# Substitutions in a nanobody against a plasmid stabilization protein

The target is a plasmid stabilization protein from Hyphomicrobiales.

Target sequence: MRVELAAKAESDLRDIALFIAADNPARAMSFYEELETACLELARFPERFQVIHSSDGAEIRRRVYGKYVILYRFFKIRIVVLRVVRGSINLDALFDGSDSEI

Starting nanobody, numbered sequentially like the target: QVQLQESGGGLVQAGGSLRLSCTYSGQTFIIDLMGWFRQAPGKERETVATIYLGGGRTQYADAVKGRFTISRDNAKDTVYLEMNSLKPEDTAVYYCASISTGGGFKFSVNWGQGTQVTVSS

A model of the two together, with the target as the first chain:
């Protein structure tokens, strides 16, 4: 089972890490490692977390991690992390006019 | 592996100016962010200024706003910290750091060796 990052998820992780690193590079490093671990752990039990959106047979699931949420899709042998965003963001707005490419 | 070389530190009178330089080399991924950080004796290392190399956006600690300027010269692979109106409380070891995210889950922070800045009354 393989965990991959969508382009927007890579940008999300970069933005989070750089935001923290501007004030505390060591904490940015440790938090980035925590997020990496949380994403890679999805492969152990990929259907464990809540489905929050379903379209065209594709389910988007949410893992809460601290102040952030990890949005991902599970395909037979792989997981694609779609986004990593602040938990305060309006998740419904992420799906406006958009399907699986959020 | 990114290598960083700092220069330009020294002793200066209060009200004086210095320019620090940080030259980077050996990168295999694009550096996203460069910054200057400082540590005074008995204190924790703190951010002074940062610059995004992609877009040039800068950020400054409140204590240095209006006095310090961070800038870059892409032709020389160098980031500068111009320090004006220096105060004794600016006395510290100043460190340059580079931050690269790379592809996938890659994230690295590289630190320079530090350069001493001493501001006398």
């Amino acid at each position: 089972m393989r965990v991959e990052l969508a382009a927007k998820a890579e940008s999300d992780l970069r933005d989070i890490a750089l935001f923290i690193a501007a004030d505390n590079p060591a904490r940015a490093m440790s938090f980035y490692e925590e997020l990496e671990t949380a994403c890679l752990e999805l492969a152990r039990f990929p259907e464990r977390f809540q489905v929050i959106h379903s379209s065209d047979g594709a389910e988007i699931r949410r893992r809460v991690y601290g102040k952030y949420v990890i949005l991902y899709r599970f395909f037979k042998i792989r997981i694609v992390v779609l986004r990593v965003v602040r938990g305060s963001i309006n998740l419904d707005a992420l799906f406006d006019g958009s399907d699986s490419e959020i | 592996q990114v290598q960083l070389q700092e220069s330009g530190g020294g002793l200066v009178q209060a009200g004086g100016s210095l320019r620090l330089s940080c030259t980077y080399s050996g990168q295999t991924f694009i550096i996203d962010l460069m910054g200057w950080f400082r540590q005074a004796p008995g204190k924790e290392r703190e951010t002074v200024a940062t610059i995004y190399l992609g877009g040039g956006r800068t950020q400054y600690a409140d204590a240095v706003k209006g006095r310090f300027t961070i800038s870059r010269d892409n032709a020389k692979d160098t980031v500068y910290l111009e320090m004006n109106s220096l105060k004794p409380e600016d006395t510290a070891v100043y460190y340059c750091a580079s931050i690269s995210t790379g592809g996938g889950f890659k994230f690295s922070v590289n630190w320079g060796q530090g350069t001493q800045v001493t501001v006398s009354s």

All structures and changes in binding described here were computed, not measured.

## Round 1: Ser108Val

After Ser108Val, the binder was predicted to hold the target more loosely than the starting design, which remained the working design. This CDR3 serine had only grazed target Met29. The variant could not be placed reliably, and so marginal a contact did not explain the loss.

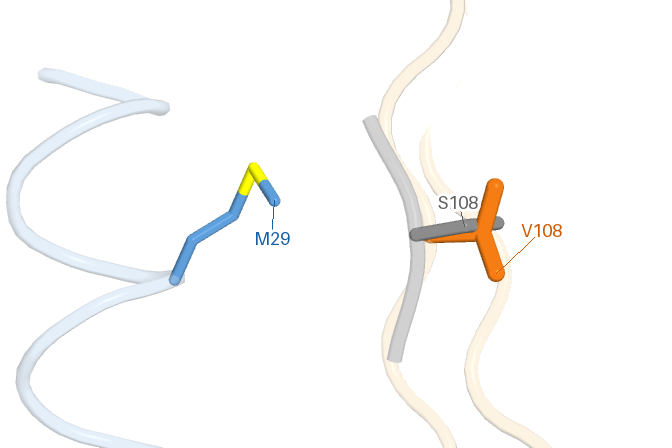
Ser108Val near target Met29, with the old side chain gray, the new one orange and target residues blue. Only one of the repeated predictions is pictured each time, with dashes for its possible hydrogen bonds; the description keeps to bonds found in a majority of the models.

## Round 2: Leu33Trp + Phe107Arg

Leu33Trp + Phe107Arg likely disfavored complex formation strongly and was discarded. CDR1 Leu33 had rested against target Leu18, Ala21 and Ala22, and CDR3 Phe107 against target Ala17, Ala28, Met29 and Tyr32. No dependable pose emerged. Either added bulk or a charge on this nonpolar surface could have been responsible.

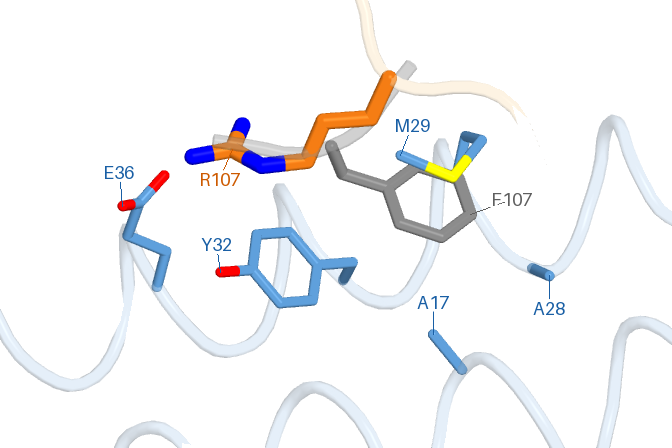
Phe107Arg with target Ala17, Ala28, Met29, Tyr32 and Glu36.

## Round 3: Thr101Ile + Phe105Asp

The binder with Thr101Ile + Phe105Asp underperformed the working design in the prediction. In CDR3, Thr101 had hydrogen-bonded to target Arg14, while Phe105 lay among target Leu5, Leu13, Glu36, Cys39 and Leu40. Burying aspartate beside a glutamate was plausibly costly, but the pose was uncertain and neither substitution was isolated.

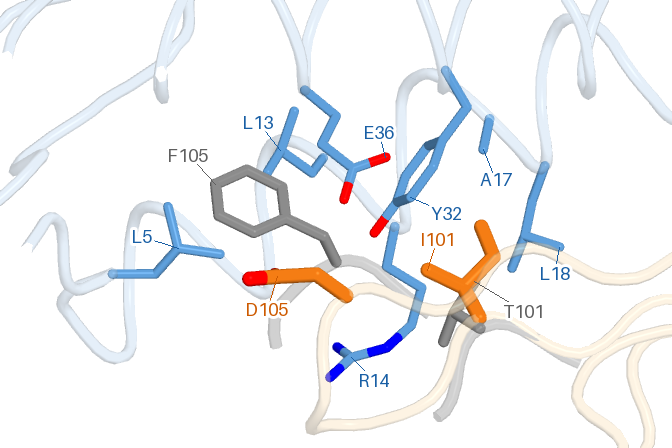
Thr101Ile + Phe105Asp laid onto the earlier pose, with target Leu5, Leu13, Arg14 and Glu36.

## Round 4: Phe105Gln + Val109Leu

With Phe105Gln + Val109Leu, the modelled grip was looser than the working design's. Glutamine put a polar amide in place of the ring, and leucine enlarged a CDR3 residue that had met target Pro25 and Met29. Without a trustworthy pose, either remained suspect.

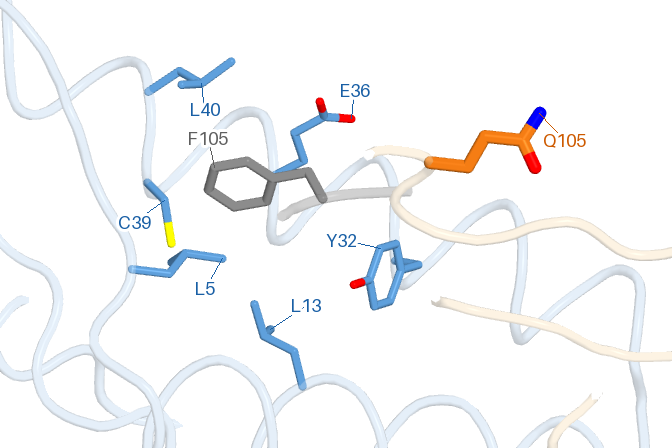
Phe105Gln laid onto the earlier pose, with target Leu5, Leu13, Cys39 and Leu40.

## Round 5: Phe105Tyr + Ser108Glu

Phe105Tyr + Ser108Glu was expected to disfavor complex formation. Tyrosine kept the ring but brought a hydroxyl to the target's leucine-rich pocket, and glutamate added charge near target Met29. The variant's placement was unreliable, leaving the cause open.

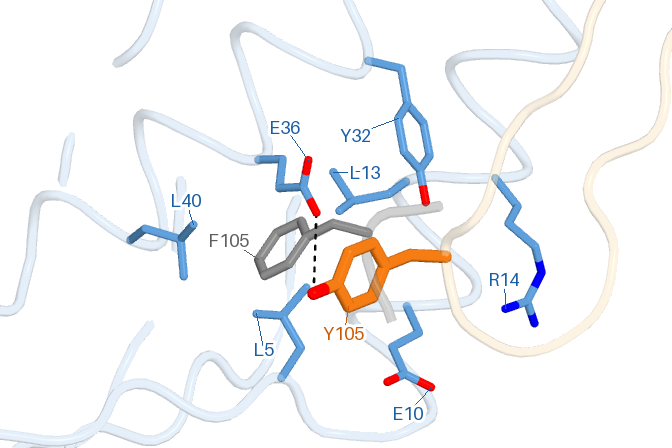
Phe105Tyr with target Leu5, Leu13, Glu36 and Leu40.

## Round 6: Phe105Asn + Lys106Asn

The binder with Phe105Asn + Lys106Asn fell far short of the working design in predicted binding, and its pose was unresolved. CDR3 Lys106 had merely brushed target Tyr32, so losing the well-embedded phenylalanine seemed the likelier cause.

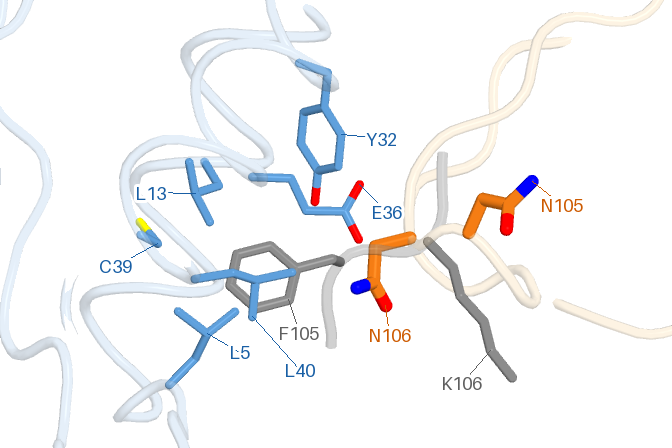
Phe105Asn + Lys106Asn laid onto the earlier pose, with target Leu5, Leu13, Tyr32 and Leu40.

## Round 7: Leu33Ser + Phe105Tyr

After Leu33Ser + Phe105Tyr, the predicted hold was much looser than the working design's. No reliable complex was obtained. The drop exceeded that of round 5, which shared the tyrosine, suggesting that serine poorly replaced leucine against target Leu18, Ala21 and Ala22.

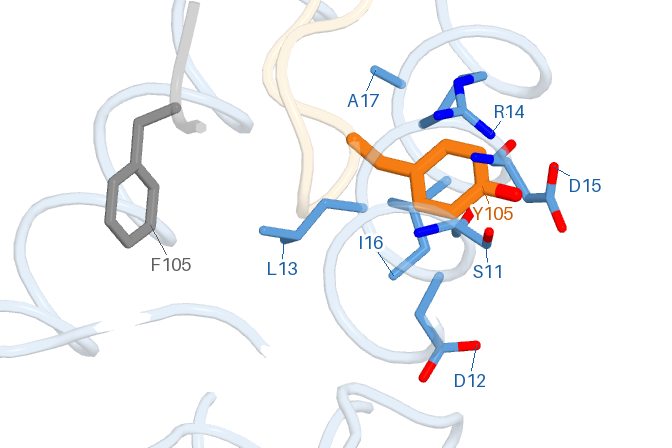
Phe105Tyr laid onto the earlier pose, with target Ser11 through Ala17.

## Round 8: Asp32Arg + Phe107Leu

Asp32Arg + Phe107Leu likely disfavored complex formation by a wide margin. Arginine reversed the charge of a CDR1 residue lying against target Leu18, possibly repelling target Arg14 on the same helix. Leucine kept binder position 107 nonpolar but changed its shape. The pose was uncertain, and the effects could not be separated.

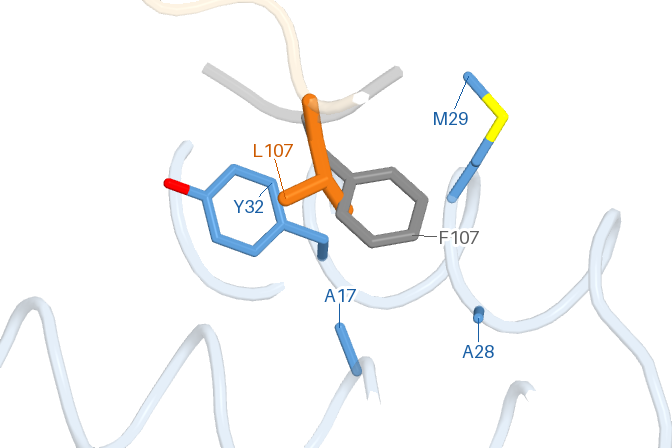
Phe107Leu with target Ala17, Ala28, Met29 and Tyr32.

## Round 9: Val109Thr

The binder with Val109Thr was computed to underperform the working design badly and had no credible pose. Threonine resembles valine in shape but swaps a methyl for a hydroxyl, so the contact with target Pro25 and Met29 probably depended on nonpolar character.

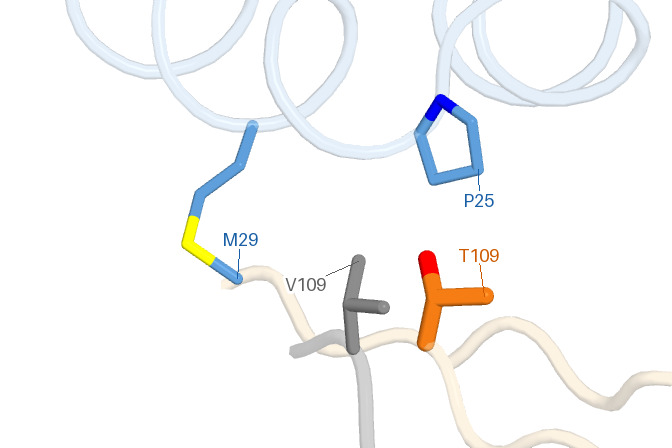
Val109Thr with target Pro25 and Met29.

## Round 10: Thr101Val

After Thr101Val, the binder was predicted to hold on more tightly, and it became the working design. Valine gave up the hydrogen bond to target Arg14 but still leaned on that residue and also reached target Leu18 and Tyr32. Binder Phe105 gained contact with Tyr32 too, while binder Gly104 lost its backbone hydrogen bond to target Glu10. Nonpolar packing apparently outweighed the lost bonds.

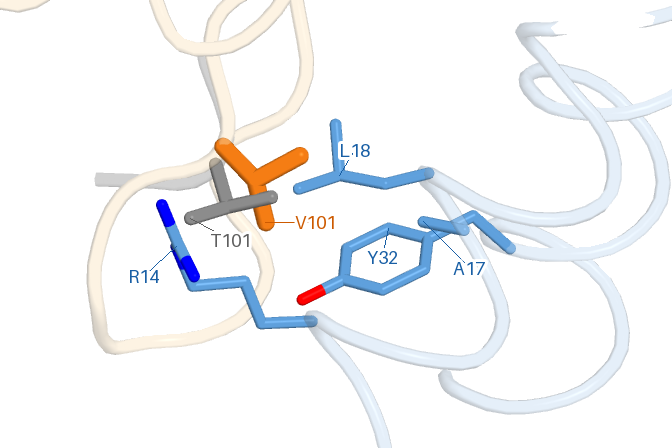
Thr101Val with target Arg14, Ala17, Leu18 and Tyr32.

## Round 11: Tyr52Arg

Tyr52Arg likely left complex formation about unchanged and was not kept. The CDR2 arginine preserved tyrosine's contact with target Leu18 and added a salt bridge to target Asp15. Such a pair may gain little when both charges are already well served by water.

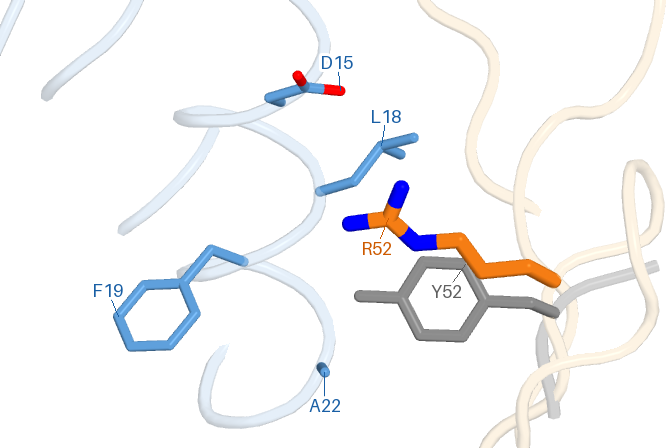
Tyr52Arg with target Asp15, Leu18, Phe19 and Ala22.

## Round 12: Asp32Ser + Gly102Ala

The binder with Asp32Ser + Gly102Ala trailed the working design in predicted affinity. Binder Asp32 had by now formed a salt bridge with target Arg14; serine lost it and kept only the contact with target Leu18. CDR3 position 102 skimmed target Tyr32 both before and after. The missing bridge was the simplest explanation, although alanine might have constrained the loop.

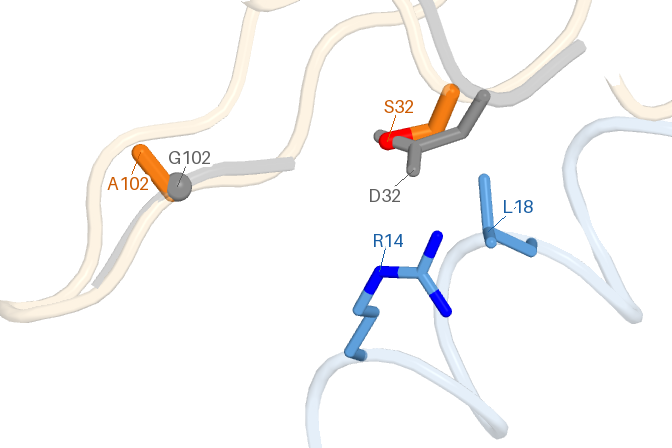
Asp32Ser + Gly102Ala with target Arg14 and Leu18.

## Round 13: Leu33Pro

After Leu33Pro, the modelled hold was far looser than the working design's, with no dependable pose. Leucine had covered target Ala21 and Ala22. Proline probably lacked the reach to do so and may have distorted the binder's backbone.

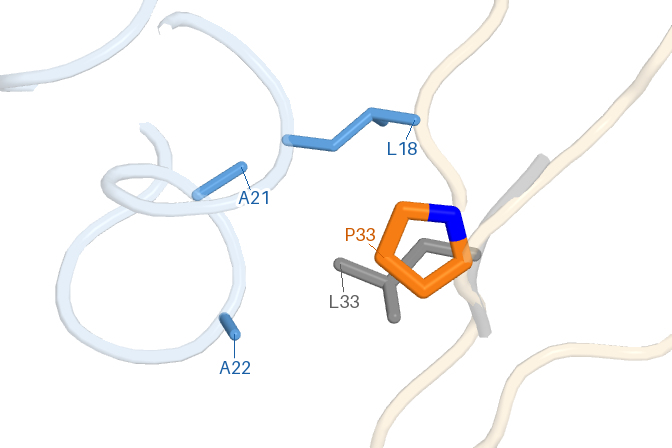
Leu33Pro laid onto the earlier pose, with target Leu18, Ala21 and Ala22.

## Round 14: Phe107Thr

Phe107Thr was expected to disfavor complex formation heavily. The variant could not be positioned with confidence. A small, polar side chain presumably covered too little of the surface formed by target Ala17, Ala28, Met29 and Tyr32.

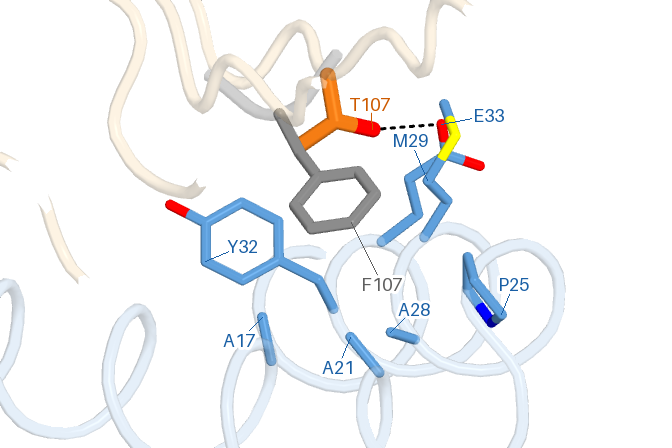
Phe107Thr with target Ala17, Ala28, Met29 and Tyr32.

## Round 15: Ile99Val + Gly104Tyr

The binder with Ile99Val + Gly104Tyr was predicted to outbind the working design and replaced it. Both positions lay in CDR3. Valine retained isoleucine's contact with target Ala21. Where glycine had only grazed target Glu10, tyrosine lay against Val3 and Leu5 on a target strand and hydrogen-bonded to the Val3 backbone. This extension of the interface probably supplied the gain, though it was not tested alone.

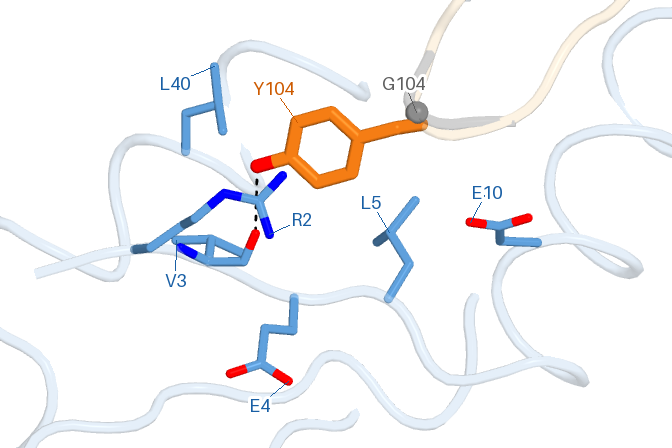
Gly104Tyr with target Val3, Leu5, Glu10 and Leu40.

## Round 16: Leu33Val + Lys106Arg

With Leu33Val + Lys106Arg, the computed hold was much looser than the working design's. The shorter valine left target Ala21 and Ala22 and scarcely reached target Leu18, while arginine, like lysine, just brushed target Tyr32. Binder Val99 and Val101 gained contacts with target Pro25 and Tyr32, respectively, but binder Tyr104 lost its hold on the strand. Shortening residue 33 may have shifted the binder's seating.

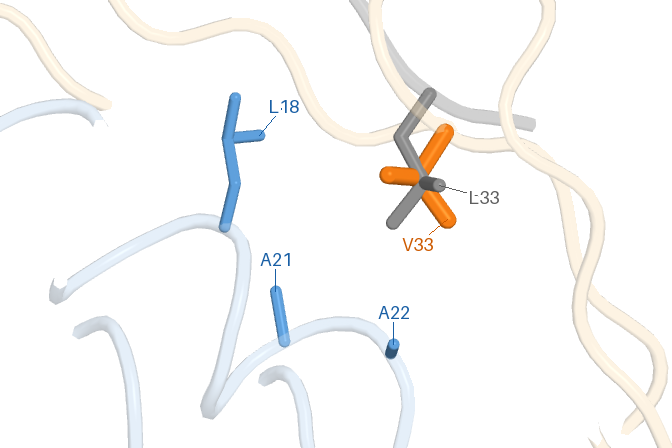
Leu33Val with target Leu18, Ala21 and Ala22.

## Round 17: Phe107Ile

Phe107Ile likely favored complex formation and entered the working design. Isoleucine kept the contacts with target Ala28, Met29 and Tyr32 but released Ala17. Binder Val101 now met target Ala17 and Tyr32, and binder Phe105 exchanged target Tyr32 for Leu35. A more compact side chain seemingly let its neighbors settle while offering the nonpolar surface that threonine had lacked.

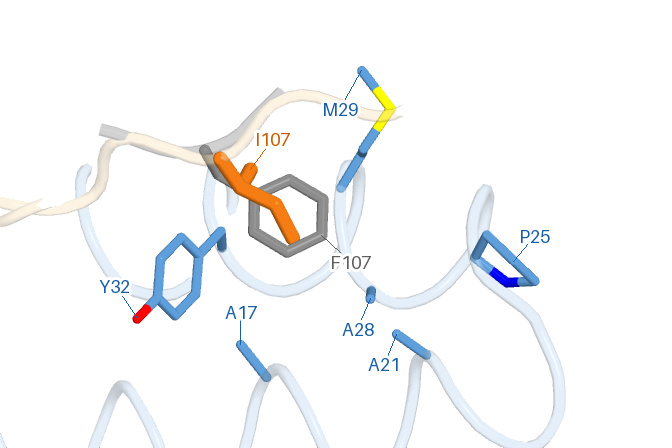
Phe107Ile with target Ala17, Ala28, Met29 and Tyr32.

## Round 18: Tyr52His + Ile107Phe

The binder with Tyr52His + Ile107Phe underperformed the working design in the prediction and was set aside. Histidine lost tyrosine's contact with target Leu18. Phenylalanine reclaimed target Ala17, and binder Phe105 regained target Tyr32, but binder Val101 lost both. The backbone of binder Tyr104 also lost a hydrogen bond to target Glu10. The reversal agreed with round 17, although histidine may have contributed.

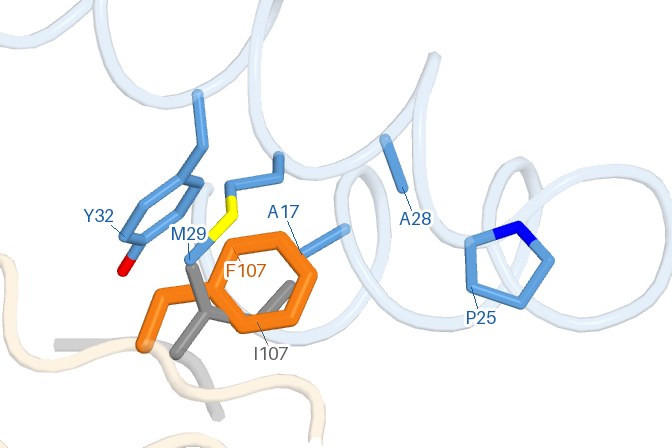
Ile107Phe with target Ala17, Pro25, Ala28, Met29 and Tyr32.

## The final design

The best design carried Ile99Val + Thr101Val + Gly104Tyr + Phe107Ile. It was predicted to bind far better than the starting nanobody, with a confidently modelled interface.

Final sequence: QVQLQESGGGLVQAGGSLRLSCTYSGQTFIIDLMGWFRQAPGKERETVATIYLGGGRTQYADAVKGRFTISRDNAKDTVYLEMNSLKPEDTAVYYCASVSVGGYFKISVNWGQGTQVTVSS

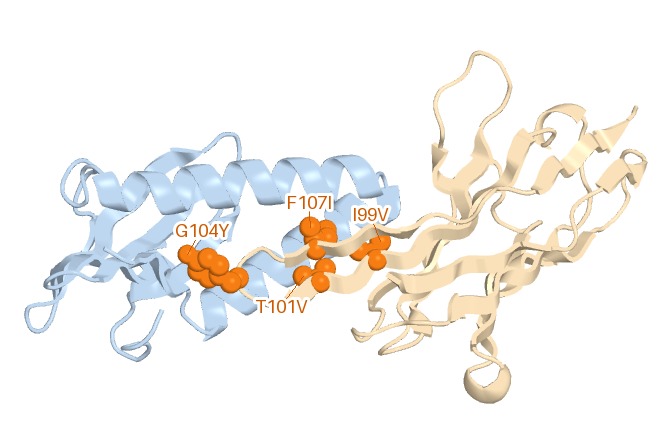
The final complex, with the target pale blue, the binder pale orange and the changed side chains as orange spheres.

## What the target wants from a binder

The predictions favored closely fitted nonpolar side chains against the target's helices, chiefly from CDR3. These were binder Val101 against target Arg14, Ala17, Leu18 and Tyr32; Phe105 in the pocket around target Leu5, Leu13 and Leu35; Ile107 against target Ala28, Met29 and Tyr32; and Val109 against target Pro25 and Met29. Binder Tyr104 extended the interface to the target strand.

Outside CDR3, they favored leucine at binder position 33 over target Ala21 and Ala22, an acid at 32 facing target Arg14, and a residue at 52 long enough to reach target Leu18. Framework Phe37 and Trp111 flanked target Pro25, and framework Thr47 hydrogen-bonded to the backbone of target Asp23, though none was varied.

The predictions argued against polar residues at binder positions 105, 107 and 109, against replacing Leu33, and against valine at 108. The evidence for position 105, and most of that for 33, came from paired substitutions. Extra hydrophobicity or a new salt bridge did not guarantee a predicted gain; the side chain also had to suit its site.